# Reading a nanobody interface on a NUDIX domain-containing protein

The target, a NUDIX domain-containing protein: MKTQKFPHPTVGALIFNPEGKMLLVRTHKFHNKYVVPGGHIEVGEKMTDALIREAKEETGLDIYDLEFIFFQEFIQNKSFWKNMHFIFFDFACKTDSSDVILNNEAQSYVWVTLDEALELPIDSYTGNAIRELMKKREK

The starting nanobody: QVQLVESGGGLVRTGGSLRLSCAASGSTDLIFVFMWYRQAPGLQREWIATIDNDGEIFYASSVEGRFTGSRENEETVYLYLNNLEPEDTAVYYCEVSLGPRFPSYWGQGTQVTVSS

The two are predicted to dock like this:
Amino acid sequence: MKTQKFPHPTVGALIFNPEGKMLLVRTHKFHNKYVVPGGHIEVGEKMTDALIREAKEETGLDIYDLEFIFFQEFIQNKSFWKNMHFIFFDFACKTDSSDVILNNEAQSYVWVTLDEALELPIDSYTGNAIRELMKKREK
Amino acid sequence: QVQLVESGGGLVRTGGSLRLSCAASGSTDLIFVFMWYRQAPGLQREWIATIDNDGEIFYASSVEGRFTGSRENEETVYLYLNNLEPEDTAVYYCEVSLGPRFPSYWGQGTQVTVSS
Repeated sequence: MKTQKFPHPTVGALIFNPEGKMLLVRTHKFHNKYVVPGGHIEVGEKMTDALIREAKEETGLDIYDLEFIFFQEFIQNKSFWKNMHFIFFDFACKTDSSDVILNNEAQSYVWVTLDEALELPIDSYTGNAIRELMKKREK
Repeated sequence: QVQLVESGGGLVRTGGSLRLSCAASGSTDLIFVFMWYRQAPGLQREWIATIDNDGEIFYASSVEGRFTGSRENEETVYLYLNNLEPEDTAVYYCEVSLGPRFPSYWGQGTQVTVSS
């Protein structure tokens, strides 16, 4: 008998290059949709340190100027087999290079404007983060 | 910690069929998605299919219509390989991810050999 005991916190990175474009990665895990890089927060790890580590591991990029956007919850979004509960803590951040080196987590990548990103096949949680960031930057 | 065991590979003639299976054990309470890959000698690993937690299945164009994935339960998936051709000869791997933004685990693979 195996059940999830606690919600699992994760971090996600909206990474902007020197041209002001945002990184999306494409993954077979999400039906070939575009998502942001990110990962699990480990016990004893600050979430900002987790984000820096995951960005480096998944994209080879060094990120900085982390700005918290918001959190969102993935709860039973699609539950054929069992209910799932994750918390997404999403950040905007910068990098000095556009030279991405993907690991095995994603298969391709693009650098896009926020408007272009919303016209790609992105997952809904990635779209939510983009729209929230756009709202914050209109002020 | 998750362990994956693929099975069901073997030698078949062109036009034949096989059923591969992937069984997960260990800390399987968070299995979000199963994926199938294959790797022919001297080539890069090729994605074949994704079987998600809600039972939807996506295929690579190279195998669509010939291969069918299914999920038996939370810990076991199958891949039905039909109308096999010699170019389908490869080691077939199962991968699982424990959730959005989580690392993946891989099995040791099962050999499929298609004779002409």

In the starting model, the binder's CDR3 loop lies against target strands carrying Thr10, His40, Phe86 and Phe88. CDR2 meets target His28, His31 and the loop around Phe80, while CDR1 reaches the target's N-terminus. Residues are numbered sequentially along each chain, without an antibody numbering scheme.

None of these binders has been made or tested; all structures and binding effects are computed. Each mutant is compared with the working design, the best so far, which changes only when a replacement is said to be kept.

## 1. Arg101Tyr

Binder Arg101, in CDR3, lies against target Thr10, Val11, Gly38, Gly39 and Phe88, hydrogen-bonds to the Val11 and His40 backbones, and forms a salt bridge with Asp90. Is Arg101Tyr a help, a hindrance, or neither for binding?

Prediction: A hindrance. The model cannot place this mutant reliably, so its contacts are unknown. Losing the charge that pairs with target Asp90 is a plausible cause.

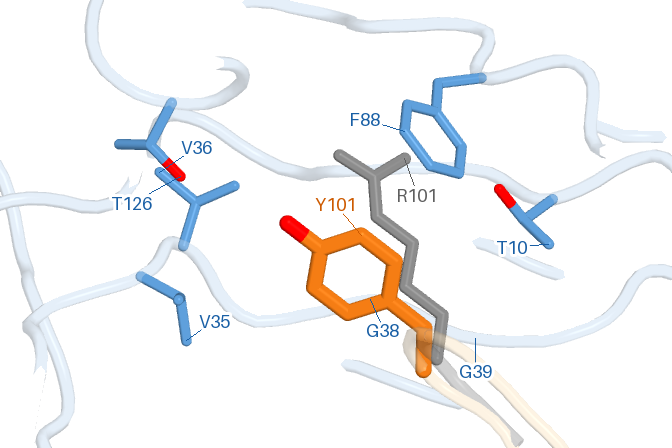
Arg101Tyr near target Thr10, Val36 and Phe88, with the old side chain gray, the new one orange and target residues blue. In every panel, a dashed line is a polar contact in that particular model; the text goes by what most predictions agree on, which may be fewer bonds.

## 2. Pro100Trp

Binder Pro100, in CDR3, nestles against target Phe30, Phe86 and Phe88. Would Pro100Trp be preferred over the working design?

Prediction: No, the working design binds better. No dependable bound arrangement emerges. Proline's compact ring may fit these aromatics and restrain the loop in a way that bulky tryptophan cannot.

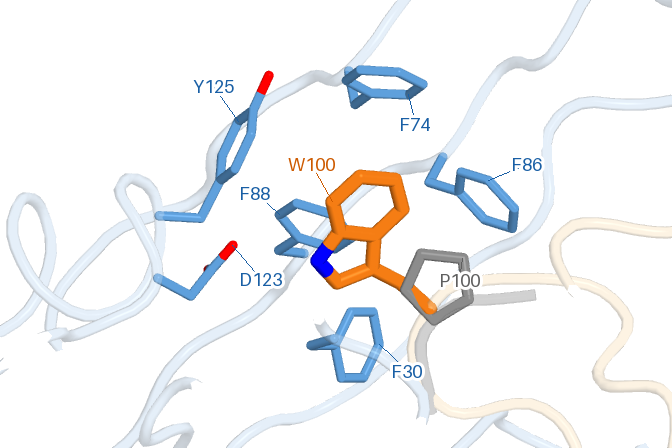
Pro100Trp with target Phe30, Phe74, Phe86 and Phe88.

## 3. Arg101Phe

Binder Arg101 still reaches past target Thr10 and Phe88 to Asp90. What happens to binding with Arg101Phe?

Prediction: It probably deteriorates. The modelled placement is too uncertain to read. Like tyrosine, phenylalanine substitutes a rigid, neutral ring for a flexible, charged side chain, which probably suits this site poorly.

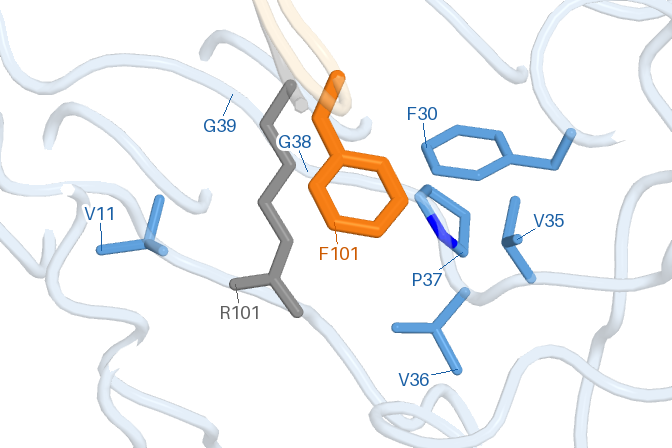
Arg101Phe with target Val11, Phe30, Gly38 and Gly39.

## 4. Asn53Gly

Binder Asn53, in CDR2, hydrogen-bonds to the backbones of target Phe80 and Lys82. Is it true that Asn53Gly would leave binding unaffected?

Prediction: No, binding would rise greatly, and the replacement is kept. Gly53 retains the backbone bond to target Phe80 but loses the bond to Lys82. CDR1 contacts also shift from target Lys82 and Gln4 toward Lys2 and Thr3. Glycine's small size and backbone freedom may let CDR2 settle more comfortably against the target loop.

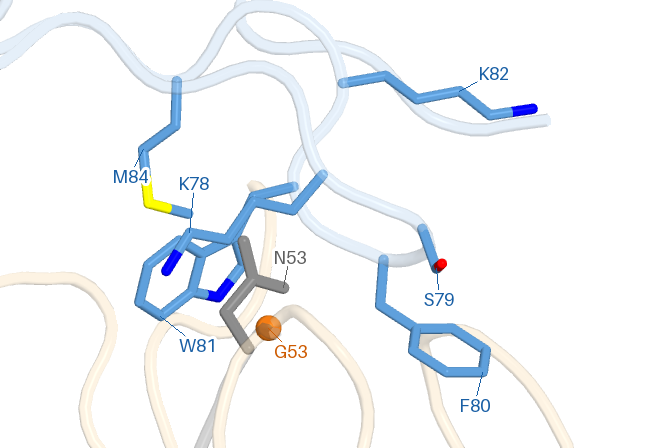
Asn53Gly with target Phe80, Trp81 and Lys82.

## 5. Gly53Ile

Binder Gly53 meets target Phe80 backbone to backbone. If Gly53Ile were made, would the binder lose grip?

Prediction: Yes, its grip would loosen. Ile53 touches target Gln76, Trp81 and Met84, while binder Phe32 loses its packing against Trp81. Since glycine outperforms both asparagine and isoleucine, room or flexibility seems to matter more here than added contact.

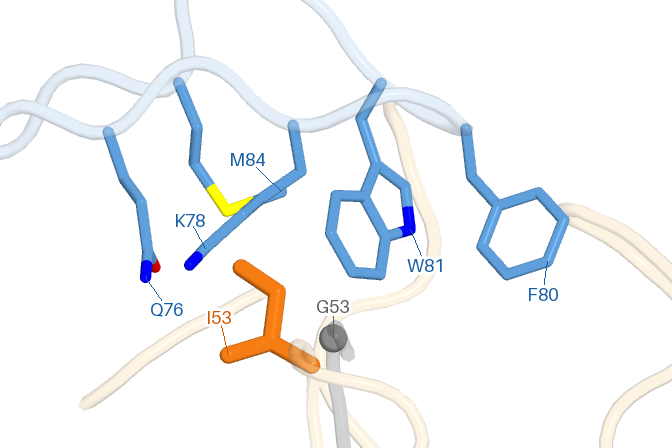
Gly53Ile with target Gln76, Phe80, Trp81 and Met84.

## 6. Ser104Asp

Binder Ser104, in CDR3, only grazes target Lys29 and Glu105. What is your verdict on Ser104Asp: help, hindrance, or neither?

Prediction: A hindrance. Asp104 forms a salt bridge with target Lys29, but CDR1 loses contacts with target Lys2 and Thr3. Those losses, or repulsion from target Glu105, may outweigh the new charge pair.

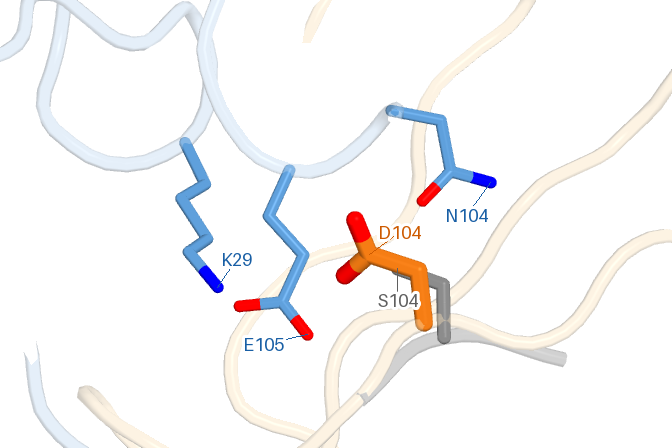
Ser104Asp with target Lys29, Asn104 and Glu105.

## 7. Phe58Asp

Binder Phe58, in CDR2, rests on target His31 and Asn32. Would Phe58Asp be preferred over the working design?

Prediction: Yes, it binds better, and the replacement is kept. Asp58 stays against target His31 and adds a hydrogen bond to it. This polar patch probably suits a hydrogen-bond acceptor better than a hydrophobic ring.

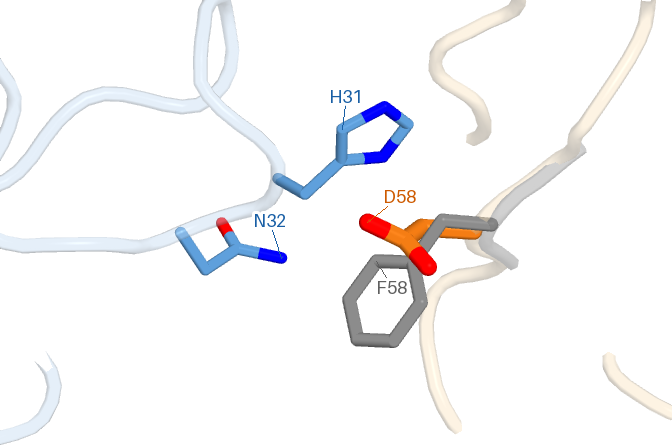
Phe58Asp with target His31 and Asn32.

## 8. Gly99Asn

Binder Gly99, in CDR3, makes only glancing contact with target Phe86. What happens to binding when the binder carries Gly99Asn?

Prediction: It probably deteriorates sharply. Asn99 hydrogen-bonds to target Lys29 and touches His40 and Phe86, while CDR1 loses contacts at the target's N-terminus. The local gains do not explain the drop; a side chain here may strain CDR3.

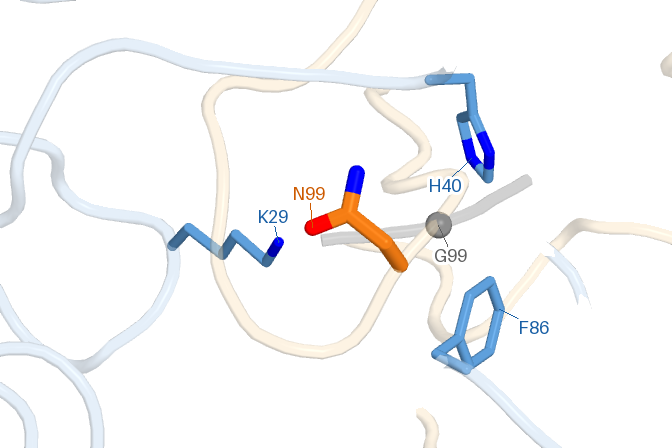
Gly99Asn with target Lys29, His40 and Phe86.

## 9. Phe102Gly

Binder Phe102, in CDR3, presses against target His8, Thr10, His40 and Phe86, and its backbone bonds to Lys29. Is it true that Phe102Gly would leave binding unaffected?

Prediction: No, binding would rise, so the replacement is kept. The ring's contacts vanish, but the backbone bond survives, and binder Leu30 now reaches target Phe86. Removing the ring may relieve crowding and let CDR1 and CDR3 share this surface better.

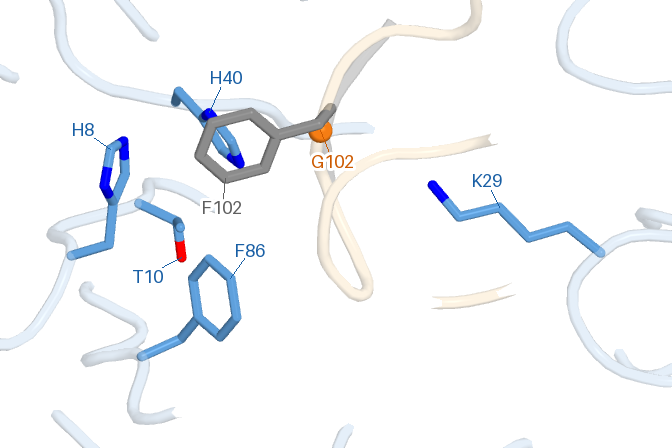
Phe102Gly with target His8, Thr10, Lys29, His40 and Phe86.

## 10. Pro100Tyr

Binder Pro100 now touches target Phe30, Phe74, Phe86 and Phe88, with a backbone bond to Lys29. Would a Pro100Tyr mutant lose grip?

Prediction: Yes, its grip would loosen greatly. Tyr100 hydrogen-bonds to target His40 and Asp123 but gives up Phe74, Phe86 and Lys29. As with tryptophan, a large aromatic seems unable to reproduce proline's close fit.

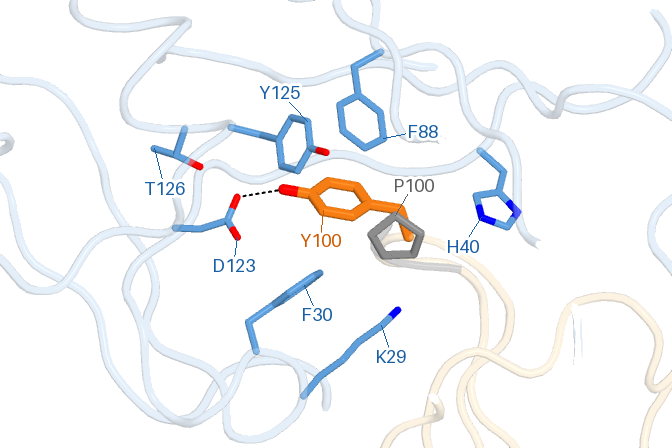
Pro100Tyr with target Phe30, His40, Phe88 and Asp123.

## 11. Gly99Ile

In the working design, the backbone of binder Gly99 now bonds to target Lys29. Is Gly99Ile a help, a hindrance, or neither?

Prediction: A major hindrance. Ile99 leans on target His8 and Phe86, and the Lys29 bond disappears. Polar and hydrophobic replacements both fare badly here, suggesting that the loop depends on glycine's size or backbone angles.

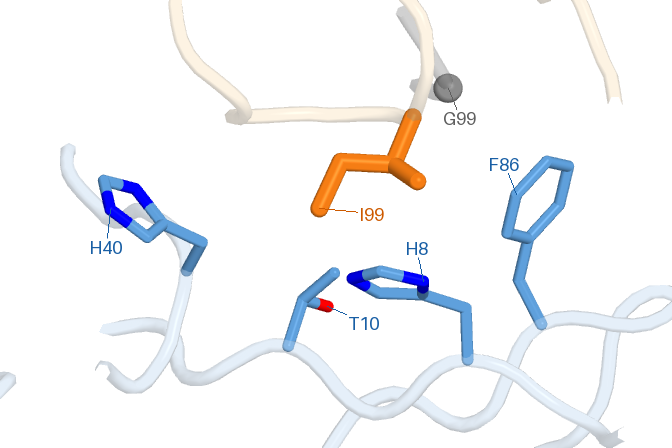
Gly99Ile with target His8, Thr10, His40 and Phe86.

## 12. Asp52Phe

Binder Asp52, in CDR2, hydrogen-bonds to target His31. Would Asp52Phe engage the target better than the working design?

Prediction: No, they bind about equally. Phe52 lies against target Lys29 and His31, while the hydrogen bond to His31 and backbone bonds elsewhere to target Phe80 and Trp81 are lost. New packing may roughly offset those losses.

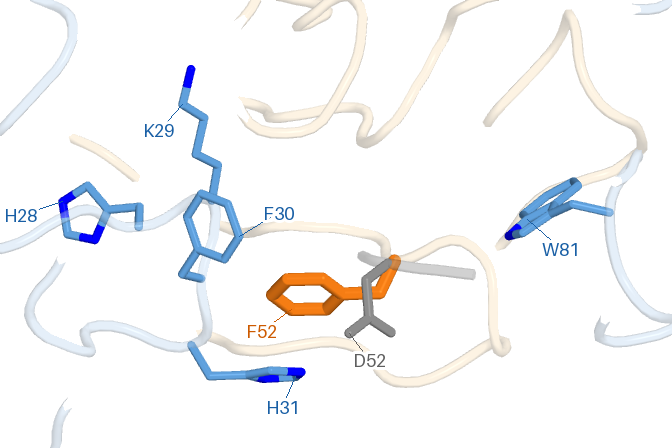
Asp52Phe with target His28, Lys29 and His31.

## 13. Ser27Thr

Binder Ser27, in CDR1, just brushes target Lys2. What happens to binding with Ser27Thr?

Prediction: It probably stays level. The Thr27 backbone bonds to target Lys2, and neighboring binder residues trade contacts. This edge of the interface seems to accept either small hydroxyl side chain.

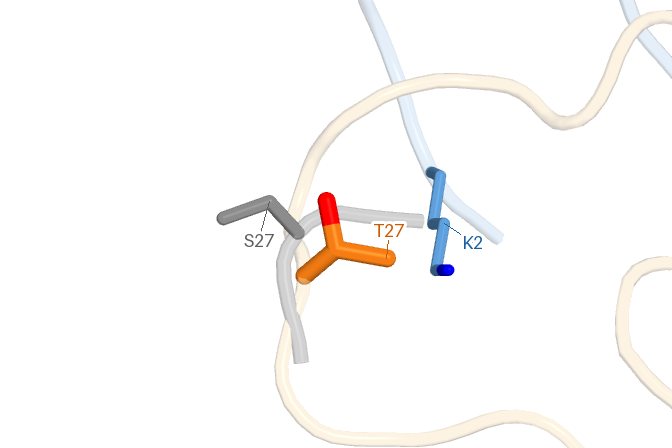
Ser27Thr with target Lys2.

## 14. Asp58Glu

Binder Asp58 touches and hydrogen-bonds to target His31. Is it true that Asp58Glu would leave binding unaffected?

Prediction: Yes, essentially unaffected. Glu58 preserves those contacts and adds a hydrogen bond to target Asn32. The shared carboxylate, which phenylalanine lacks, probably matters more than side-chain length.

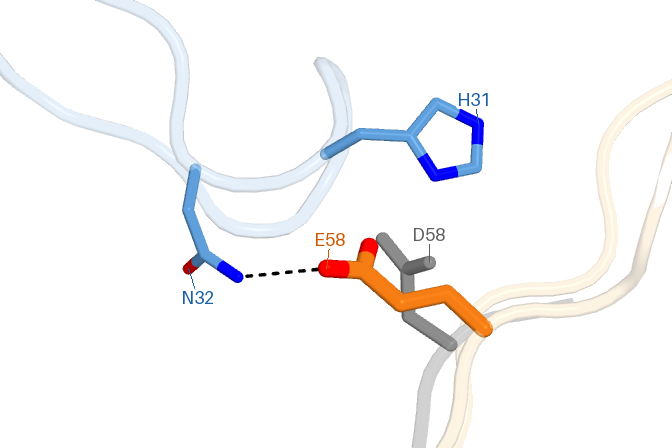
Asp58Glu with target His31 and Asn32.

## 15. Leu98Trp

Binder Leu98, in CDR3, bonds through its backbone to target His40. If Leu98Trp were made, would the binder lose grip?

Prediction: No, its grip stays about the same. Trp98 exchanges that bond for packing against target His8, and binder Asp29 gains a salt bridge with target Lys5 while leaving Lys2 and Thr3. The gains and losses appear to balance.

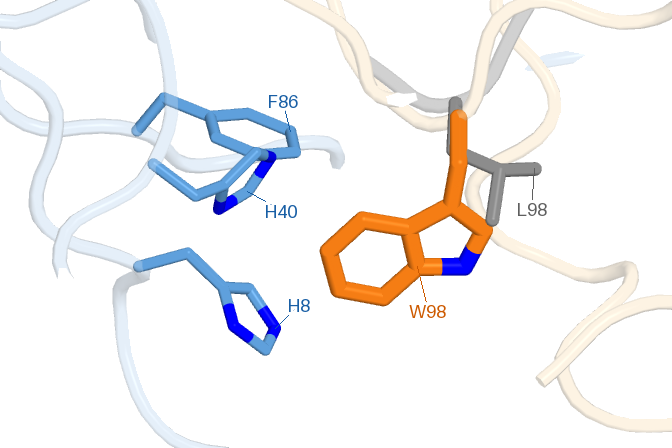
Leu98Trp with target His8, His40 and Phe86.

## 16. Val33Gln

Binder Val33, in CDR1, sits against target Lys29. How would you judge Val33Gln: help, hindrance, or neither?

Prediction: A severe hindrance. Gln33 retains that contact and bonds to the Lys29 backbone. However, binder Ile31 loses contact with target Trp81, and binder Phe32 loses its packing on target Phe30 and its bond to Trp81. The longer polar side chain may dislodge these neighbors.

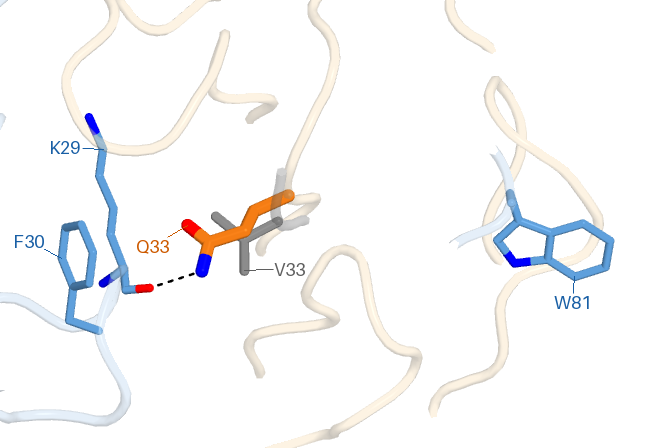
Val33Gln with target Lys29, Phe30 and Trp81.

## 17. Thr28Arg

Binder Thr28, in CDR1, hydrogen-bonds to target Lys82. Would Thr28Arg be preferred over the working design?

Prediction: No, neither binds appreciably better. Arg28 loses that bond and scarcely reaches target Thr3, while binder Asp29 and Leu30 find other partners. This stretch seems adaptable enough to absorb the change.

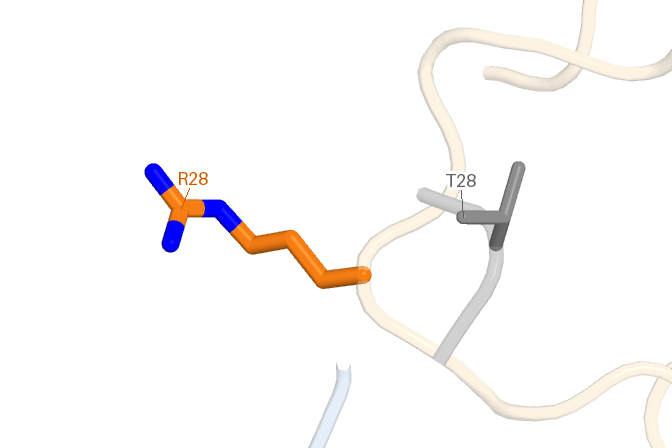
Thr28Arg, with the old binder overlaid on the new pose and no target residue near enough to be drawn.

## 18. Arg101Lys

Binder Arg101 runs along target Thr10, Val11, Gly39 and Phe88, bonding to the Val11 backbone and pairing with Asp90. What happens to binding with Arg101Lys?

Prediction: It probably deteriorates sharply. Lys101 retains much of the packing and the Val11 bond, but the salt bridge goes, as do neighboring CDR3 backbone bonds to target Lys29 and His40. Taken with the aromatic mutants, this suggests that the site needs arginine's reach and broad guanidinium group as well as its charge.

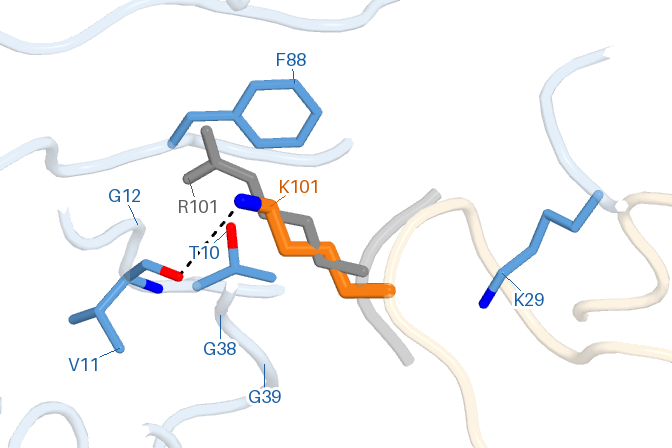
Arg101Lys with target Thr10, Val11, Gly39 and Phe88.

## The resulting design

The best design in the series carries Asn53Gly, Phe58Asp and Phe102Gly, and is predicted to bind far better than the start, with a confidently modelled interface.

Its sequence: QVQLVESGGGLVRTGGSLRLSCAASGSTDLIFVFMWYRQAPGLQREWIATIDGDGEIDYASSVEGRFTGSRENEETVYLYLNNLEPEDTAVYYCEVSLGPRGPSYWGQGTQVTVSS

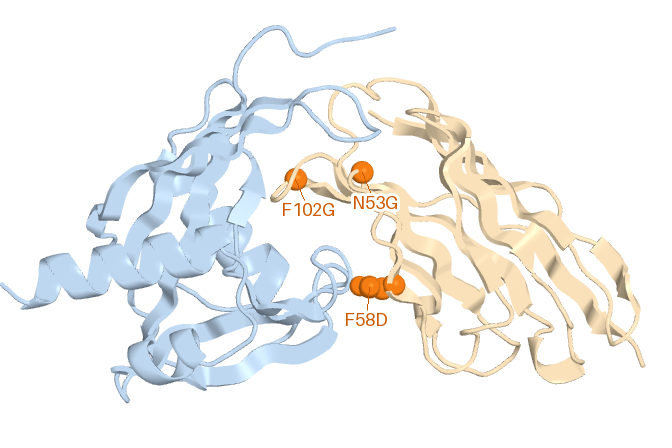
The final complex, with the target pale blue, the binder pale orange and side chains that differ from the start as orange spheres.

## What this target wants from a binder

The predictions favor a CDR3 anchored by Pro100, fitted among target Phe30, Phe74, Phe86 and Phe88, and by Arg101, reaching target Asp90 and the Val11 backbone. They favor glycine on both sides of this pair, at binder positions 99 and 102, where the backbone bonds to target Lys29.

In CDR2, they favor glycine at 53, against the target Phe80 backbone, and either acidic residue at 58, facing target His31. In CDR1, compact Val33 is preferred to glutamine, probably because it leaves binder Ile31 and Phe32 seated on the target's aromatics. Binder positions 27, 28, 52 and 98 each tolerate the one replacement tried, without predicted gain.

The predictions argue against aromatics at binder positions 100 and 101, lysine at 101, added side chains at 53 and 99, and aspartate at 104. Several of these create new contacts yet weaken computed binding, so a new contact is best judged together with what the surrounding loops give up.